Client: Which surface of the target does this minibinder cover? The target is a putative acetyltransferase from Gammaproteobacteria, possibly one domain of it, and the binder has 66 residues.

Target sequence: MSPIREAVKSDLNGIVETSRSLGYPMREITDVENDLAELIRSERDRLWVFTVDAAVVGWLHAYVSIRAASTAFVEICGLAVHPEHQRQGIGSALASHASDWSAEKGLKLRVRCSSVREDTHELYRKQGFSTVKTQLVFDKNL

Starting binder: SKEYLKLAKKFAKEILKEGKGVKKYKSFYSKVMKELSKNGVELTSKEVSKVYLMLLSMYEEWKAKN

Predicted structure:
Amino acid sequence: MSPIREAVKSDLNGIVETSRSLGYPMREITDVENDLAELIRSERDRLWVFTVDAAVVGWLHAYVSIRAASTAFVEICGLAVHPEHQRQGIGSALASHASDWSAEKGLKLRVRCSSVREDTHELYRKQGFSTVKTQLVFDKNL
Amino acid sequence: SKEYLKLAKKFAKEILKEGKGVKKYKSFYSKVMKELSKNGVELTSKEVSKVYLMLLSMYEEWKAKN
């Protein structure tokens, strides 16, 4: 039996609790529930959980980014490990699992992370990622 | 007791030395877990997590050298 599996709807509260460690805002629970259900149904998304004693203590979200002009890639767009379980290799295990999924698809793997998250940068470097560029993120309120 | 970790490490080293069925971590992990089961080792969820993480660390070190 593996401690890493695809998320199910009953993981909702565990995913929300674990997400506090990244400073994710508190959202209305019904909105989070709806988004989780959509991610679980999506053929392009994967949401994996790491469990200890039946509790969700980490998660990773990745998806296939299809591009009009360039080769598709898998993107890690979220990774969280509960503070009480950090520095035990859980984040690396989730990233390794995403790498295997990306390799099975024949796609490269990309991650974007905040320039100030040094612990996250070191995790990805250890996993064989290299910095390729930095980007500005622009929002437009509508 | 940490006896299950020592046994898992022993099987992992033997399996990696033989080098069969280890192209993917999932296959390597399954082989080690099968050997533990054959030897009557039953693991709690917490112990499974510790074995998983230890074996992944060993596998990635091995893969970097081979």

Consultant: It covers a patch formed by the target's N-terminus, the strand carrying Phe50 and Val52, and the start of the helix after Gly89. Binder helix 3 supplies most of the contacts, through Ser45, Lys46, Ser49, Tyr52, Leu53 and Leu56, while Tyr29 in helix 2 reaches target Met1 and Ser2. Every structure and binding outcome here is computed from a modeled interface, not measured.

Client: The starting design is our incumbent, the one to beat. What does L53Y do?

Consultant: L53Y is strongly disfavored by the calculation. Binder Leu53 rests against target Phe50, Gly89 and Ile90, and with tyrosine there the model finds no reliable binding arrangement. The ring may be too bulky for a site so close to the target backbone.

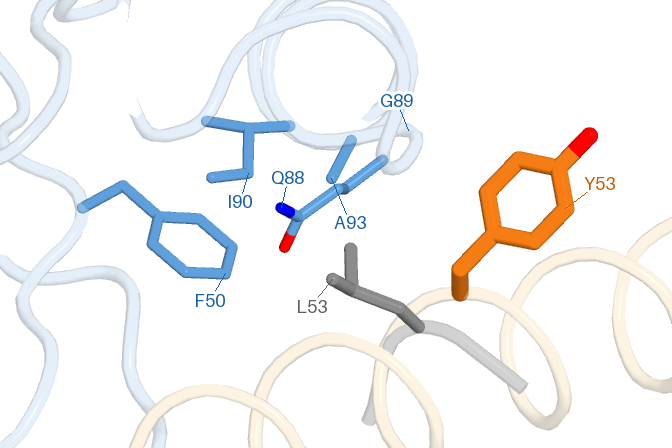
L53Y beside target Phe50, Gly89 and Ile90, with the old side chain gray, the new one orange and target residues blue. Each close-up shows one of several predicted models, with close polar atoms joined by dashes; the text counts only contacts that most of the models share.

Client: What about Y52H + L53I?

Consultant: This mutant is much less likely to bind, by the model. In the incumbent, Tyr52 lies against target Pro3 and Ile4, next to the patch covered by Leu53. With a smaller ring and a beta-branched neighbor, the binder cannot be placed with confidence. Either mutation, or both, could be responsible.

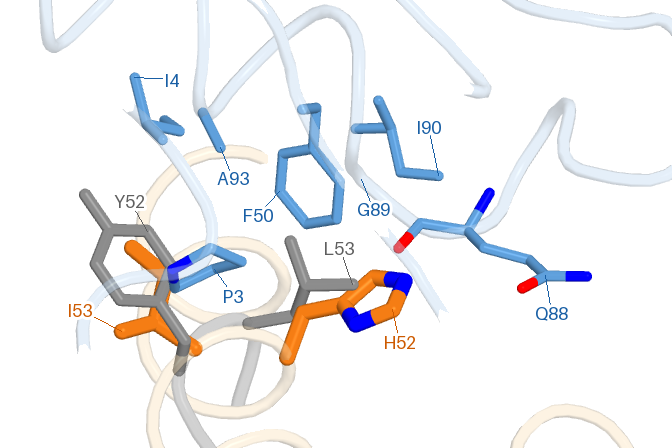
Y52H + L53I with target Pro3, Ile4, Phe50, Gly89 and Ile90.

Client: And E60Q, farther along helix 3?

Consultant: E60Q is predicted to stabilize the complex, and the mutant becomes the incumbent. Binder Glu60 only grazes target Ser96 and Gln127, whereas Gln60 hydrogen-bonds to both. An amide keeps the same reach, sheds the charge and can donate as well as accept hydrogen bonds, which plausibly suits these neutral partners.

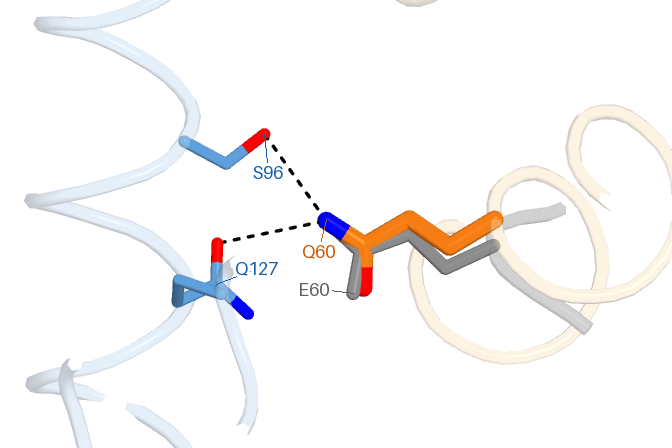
E60Q with target Ser96 and Gln127.

Client: How does K24L + L53T compare with that?

Consultant: The calculation favors the pair, and both mutations carry forward. In a binder loop, Lys24 gives up a salt bridge to target Glu104, and Leu24 lies against Asp100 and Glu104 instead. The backbones of binder Tyr25 and Lys26 gain hydrogen bonds to target Asp100, and Lys26 now pairs with Glu104.

In helix 3, Thr53 keeps the contact with target Gly89 and trades leucine's other packing for a hydrogen bond to the Gln88 backbone. Both regions gain polar contacts, so neither mutation can take the credit alone.

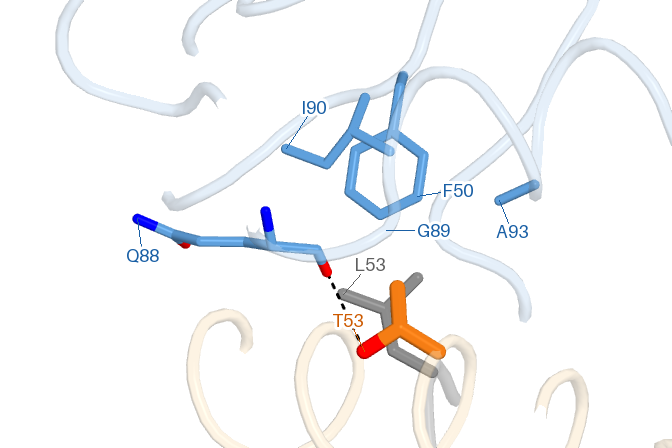
L53T with target Phe50, Gln88, Gly89 and Ile90.

Client: What happens with K26N?

Consultant: K26N is predicted to be very harmful. Binder Asn26, in helix 2, keeps the backbone bond to target Asp100 and adds hydrogen bonds to His97 and Asp100, but the salt bridge to Glu104 disappears. A positive charge seems to be worth more on this acidic patch than the added neutral bonds.

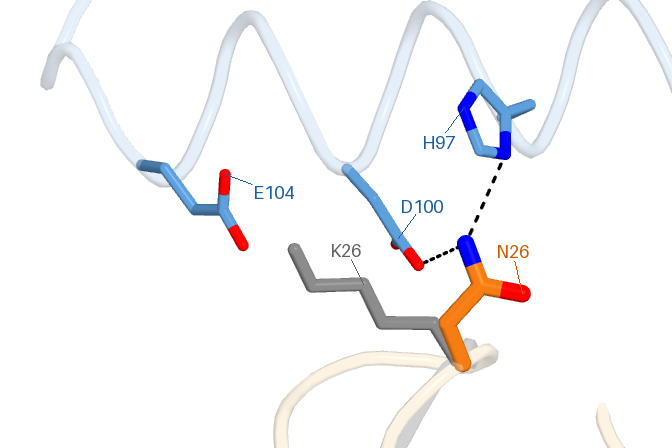
K26N with target His97, Asp100 and Glu104.

Client: What does the model make of L56G?

Consultant: It predicts that L56G destabilizes the complex. The incumbent's Leu56 sits against target Ser92, Ala93 and Ser96, while glycine makes no lasting contact. Binder Thr53 picks up packing with target Gln88 and Ile90, apparently too little to compensate. Glycine may also loosen helix 3.

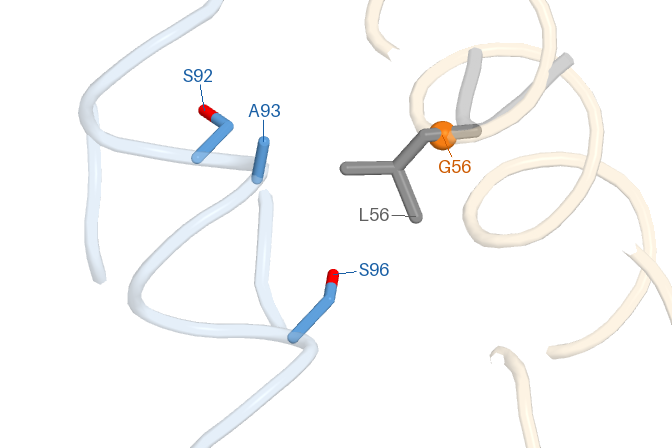
L56G with target Ser92, Ala93 and Ser96.

Client: And L56Y at the same position?

Consultant: With L56Y the design is far less likely to bind, by the model. No dependable complex emerges, so there are no new contacts to inspect. Leucine faces small side chains on the target helix, and I infer that there is little room for a ring between the two helices.

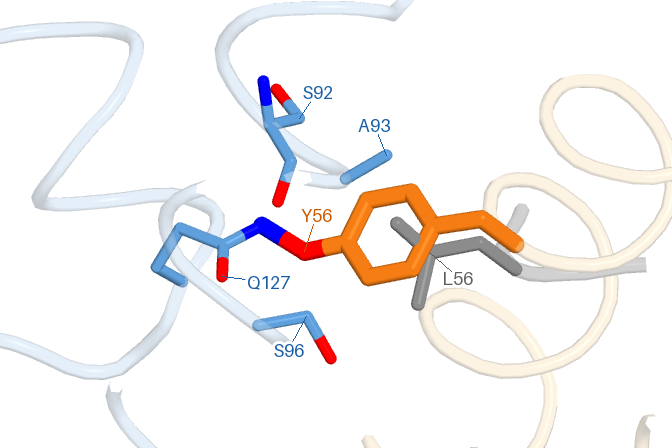
L56Y with target Ser92, Ala93, Ser96 and Gln127.

Client: How does S45I fare, near the start of helix 3?

Consultant: The calculation heavily disfavors S45I. Binder Ser45 touches target Asp53 and hydrogen-bonds to its backbone. Isoleucine keeps the touch but has no hydroxyl for the bond, which probably helps fasten this end of the helix to the target loop.

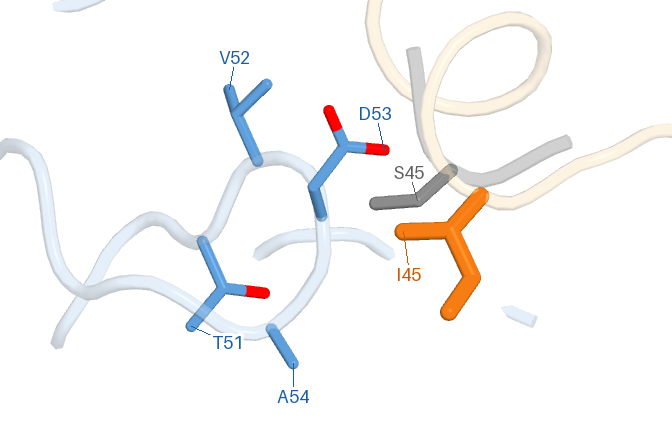
S45I with target Thr51, Val52, Asp53 and Ala54.

Client: And S45L?

Consultant: S45L is predicted to be harmful too, though less severely, so serine stays. The hydrogen bond is lost again, but Leu45 contacts both target Asp53 and Ala54, and binder Val48 gains contact with target Ser2. That extra packing may soften the loss.

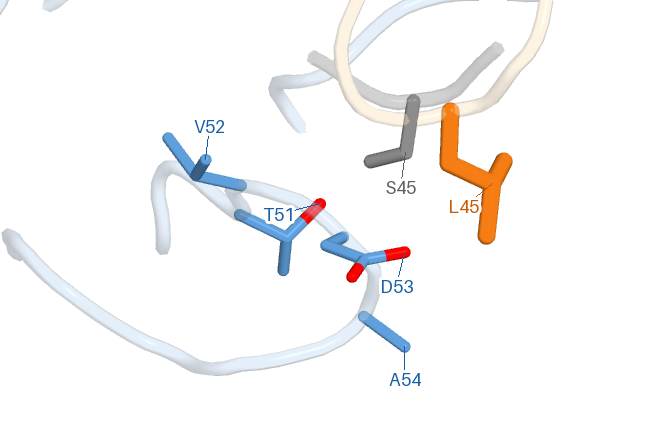
L45 in the S45L mutant, with target Val52, Asp53 and Ala54.

Client: What is the prediction for Y52L?

Consultant: Y52L is predicted to destabilize the complex greatly. The incumbent's Tyr52 spans target Pro3, Ile4 and Ala93, linking the N-terminal segment to the helix. The leucine mutant has no well-defined position on the target, which suggests that hydrophobicity alone cannot replace the ring's reach and flat face.

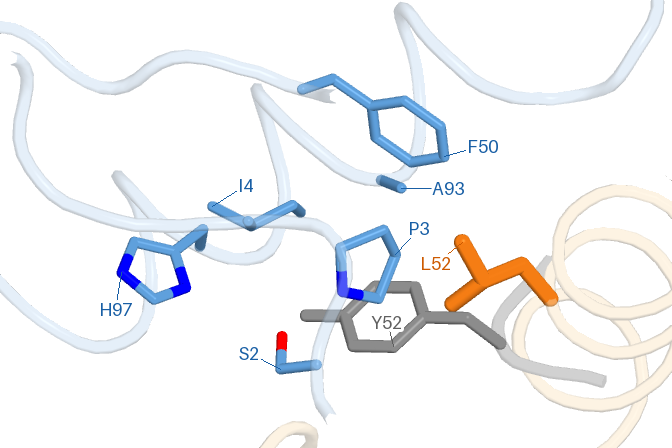
Y52L with target Pro3, Ile4, Phe50 and Ala93.

Client: What about Y52H by itself?

Consultant: Y52H is also strongly disfavored by the calculation. Binder His52 still meets target Pro3 and Ala93 but loses Ile4, so a smaller, more polar ring appears to cover too little. This mutation could account for the earlier result with Y52H + L53I, although the incumbent differs and the effect of L53I remains unknown.

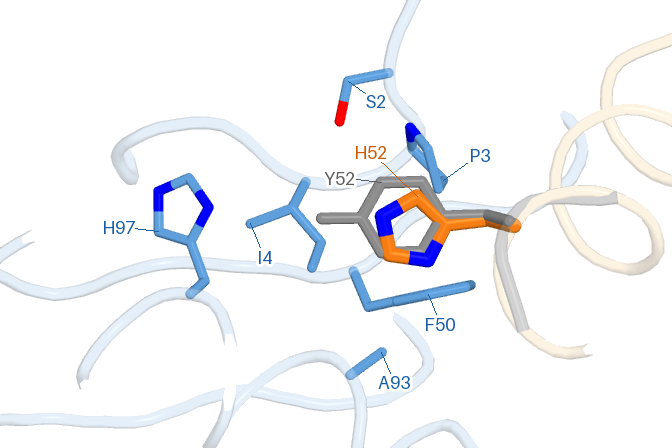
Y52H with target Pro3, Ile4, Ala93 and His97.

Client: How does L56F come out?

Consultant: By the model, L56F makes binding much less likely. Leucine's contacts with target Ser92, Ala93 and Ser96 give way to an unresolved placement of the binder. Since phenylalanine behaves like tyrosine here, the ring's bulk is a likelier problem than tyrosine's hydroxyl.

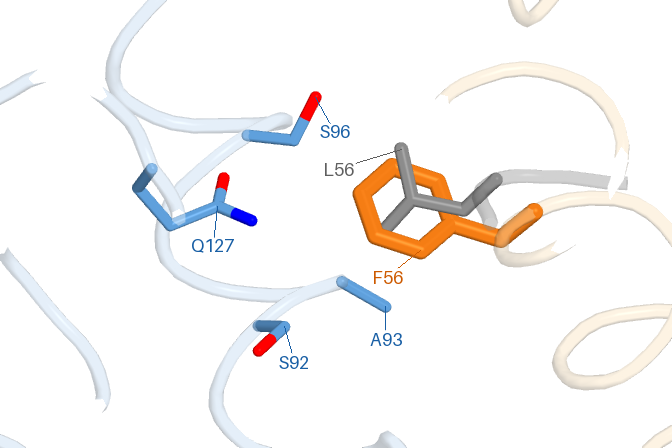
L56F with target Ser92, Ala93, Ser96 and Gln127.

Client: And T53A?

Consultant: T53A is predicted to be highly harmful. Binder Thr53 hydrogen-bonds to the backbone of target Gln88 and nestles against Gly89, whereas alanine merely brushes Gln88. It offers neither threonine's bond nor the original leucine's packing, which probably leaves this site unanchored.

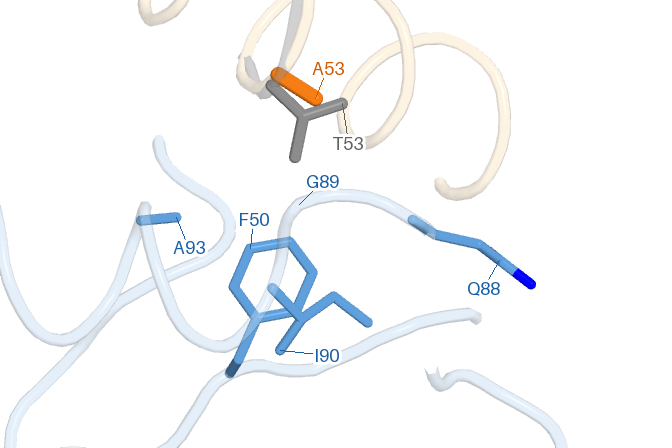
T53A with target Phe50, Gln88, Gly89 and Ile90.

Client: What does L56N do?

Consultant: L56N is predicted to be helpful, making this mutant the incumbent. Where leucine simply lies against the target helix, Asn56 hydrogen-bonds to the side chains of Ser92 and Ser96 and to the Ser92 backbone. A compact amide seems to match this serine-rich surface, reaching it as glycine cannot and without an aromatic ring's bulk.

Relative to the previous incumbent, binder Thr53 also gains contact with target Ile90, and binder Gln60 regains a hydrogen bond to target Ser96 and settles against Gln127.

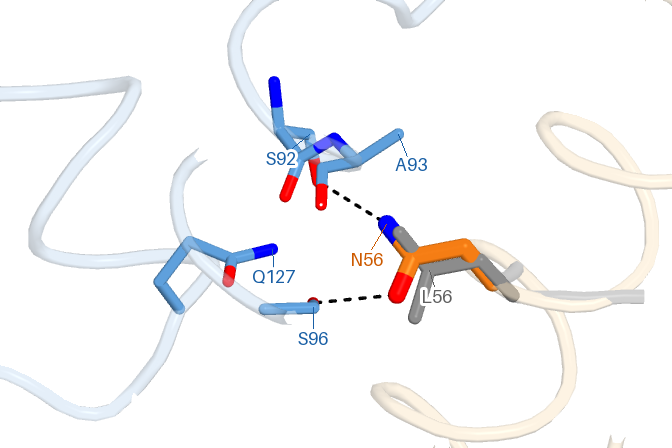
L56N with target Ser92, Ala93, Ser96 and Gln127.

Client: How about K26R + Y29F, both in helix 2?

Consultant: That pair is disfavored by the calculation. Binder Arg26 keeps the backbone bond to target Asp100 and forms salt bridges with both Asp100 and Glu104. Binder Phe29 touches target Ser2 but lacks tyrosine's hydrogen bond to the Met1 backbone. Losing that bond may outweigh the extra salt bridge, but the two mutations cannot be separated here.

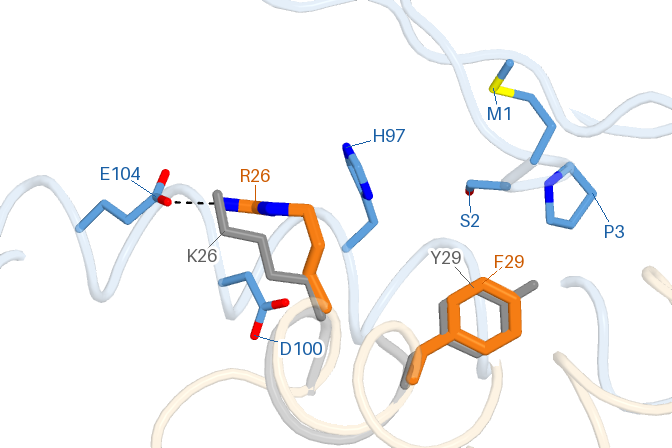
K26R + Y29F with target Met1, Ser2, Asp100 and Glu104.

Client: And K26S + N56F?

Consultant: Together they are predicted to destabilize the complex severely, and no trustworthy arrangement is found. Serine cannot reproduce binder Lys26's salt bridge to target Glu104, and phenylalanine cannot make Asn56's hydrogen bonds to target Ser92 and Ser96. Both fit the earlier single mutants, though their shares are unknown.

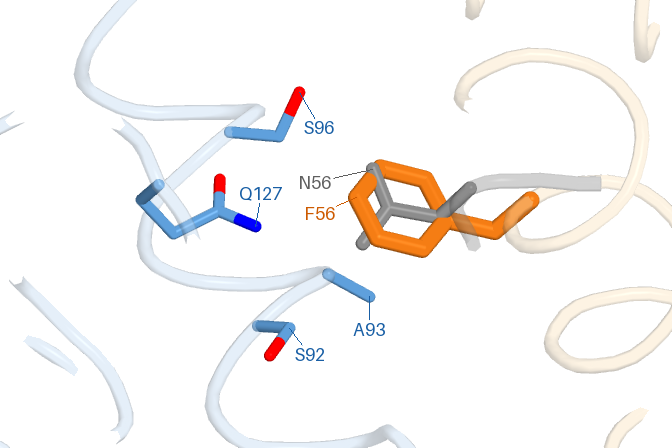
N56F with target Ser92, Ala93, Ser96 and Gln127.

Client: What happens with Y52S?

Consultant: The Y52S mutant is far less likely to bind, by the model. Binder Ser52 retains contact with target Pro3 but loses Ile4 and Ala93. Binder Asn56 now touches Ala93, apparently without making up the difference. As with leucine and histidine, the likely shortfall is the area that tyrosine covers.

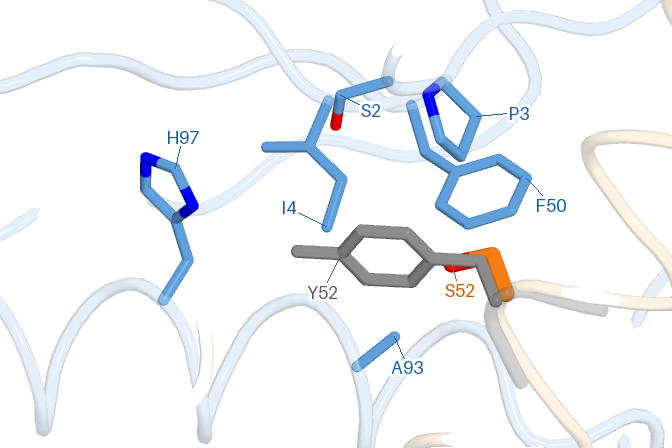
Y52S with target Pro3, Ile4, Phe50 and Ala93.

Client: Which design comes out best overall?

Consultant: The incumbent carrying K24L + L53T + L56N + E60Q. The calculation favors it over the start by a large margin, and its interface is predicted with confidence, though whether it really binds is unknown.

Final binder: SKEYLKLAKKFAKEILKEGKGVKLYKSFYSKVMKELSKNGVELTSKEVSKVYTMLNSMYQEWKAKN

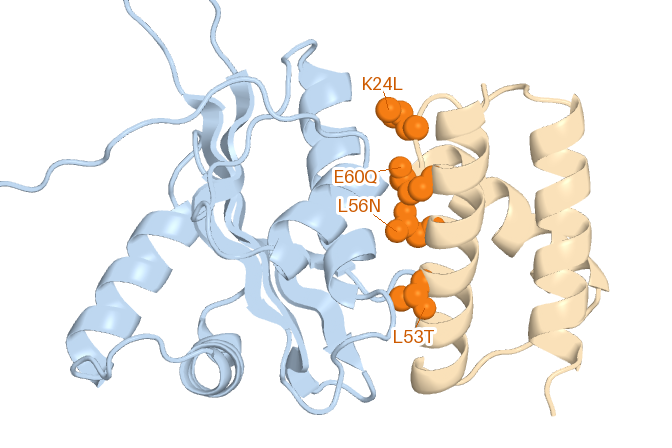
The whole final complex, with the target pale blue, the binder pale orange and the side chains changed by K24L + L53T + L56N + E60Q as orange spheres.

Client: So what does this target want from a binder?

Consultant: The predictions favor a helix with an aromatic anchor flanked by well-placed polar side chains. Binder Tyr52 covers target Pro3, Ile4 and Ala93. Small hydroxyl residues at binder positions 45 and 53 bond to the target backbone at Asp53 and Gln88, respectively. Neutral amides at binder positions 56 and 60 suit target Ser92, Ser96 and Gln127. Binder Lys46, Val48 and Ser49 add contacts, but no mutant tests them.

From helix 2, the model favors a positive charge at position 26 facing target Glu104, with backbone bonds to Asp100. Binder Leu24 and Tyr29 belong to the favored arrangement, though the evidence for each comes only from paired mutations.

The predictions argue against rings at binder position 56, tyrosine at 53, smaller replacements for Tyr52, bulky hydrophobic residues at 45 and a neutral residue at 26. They also disfavor trimming position 53 or 56 until it scarcely reaches the target.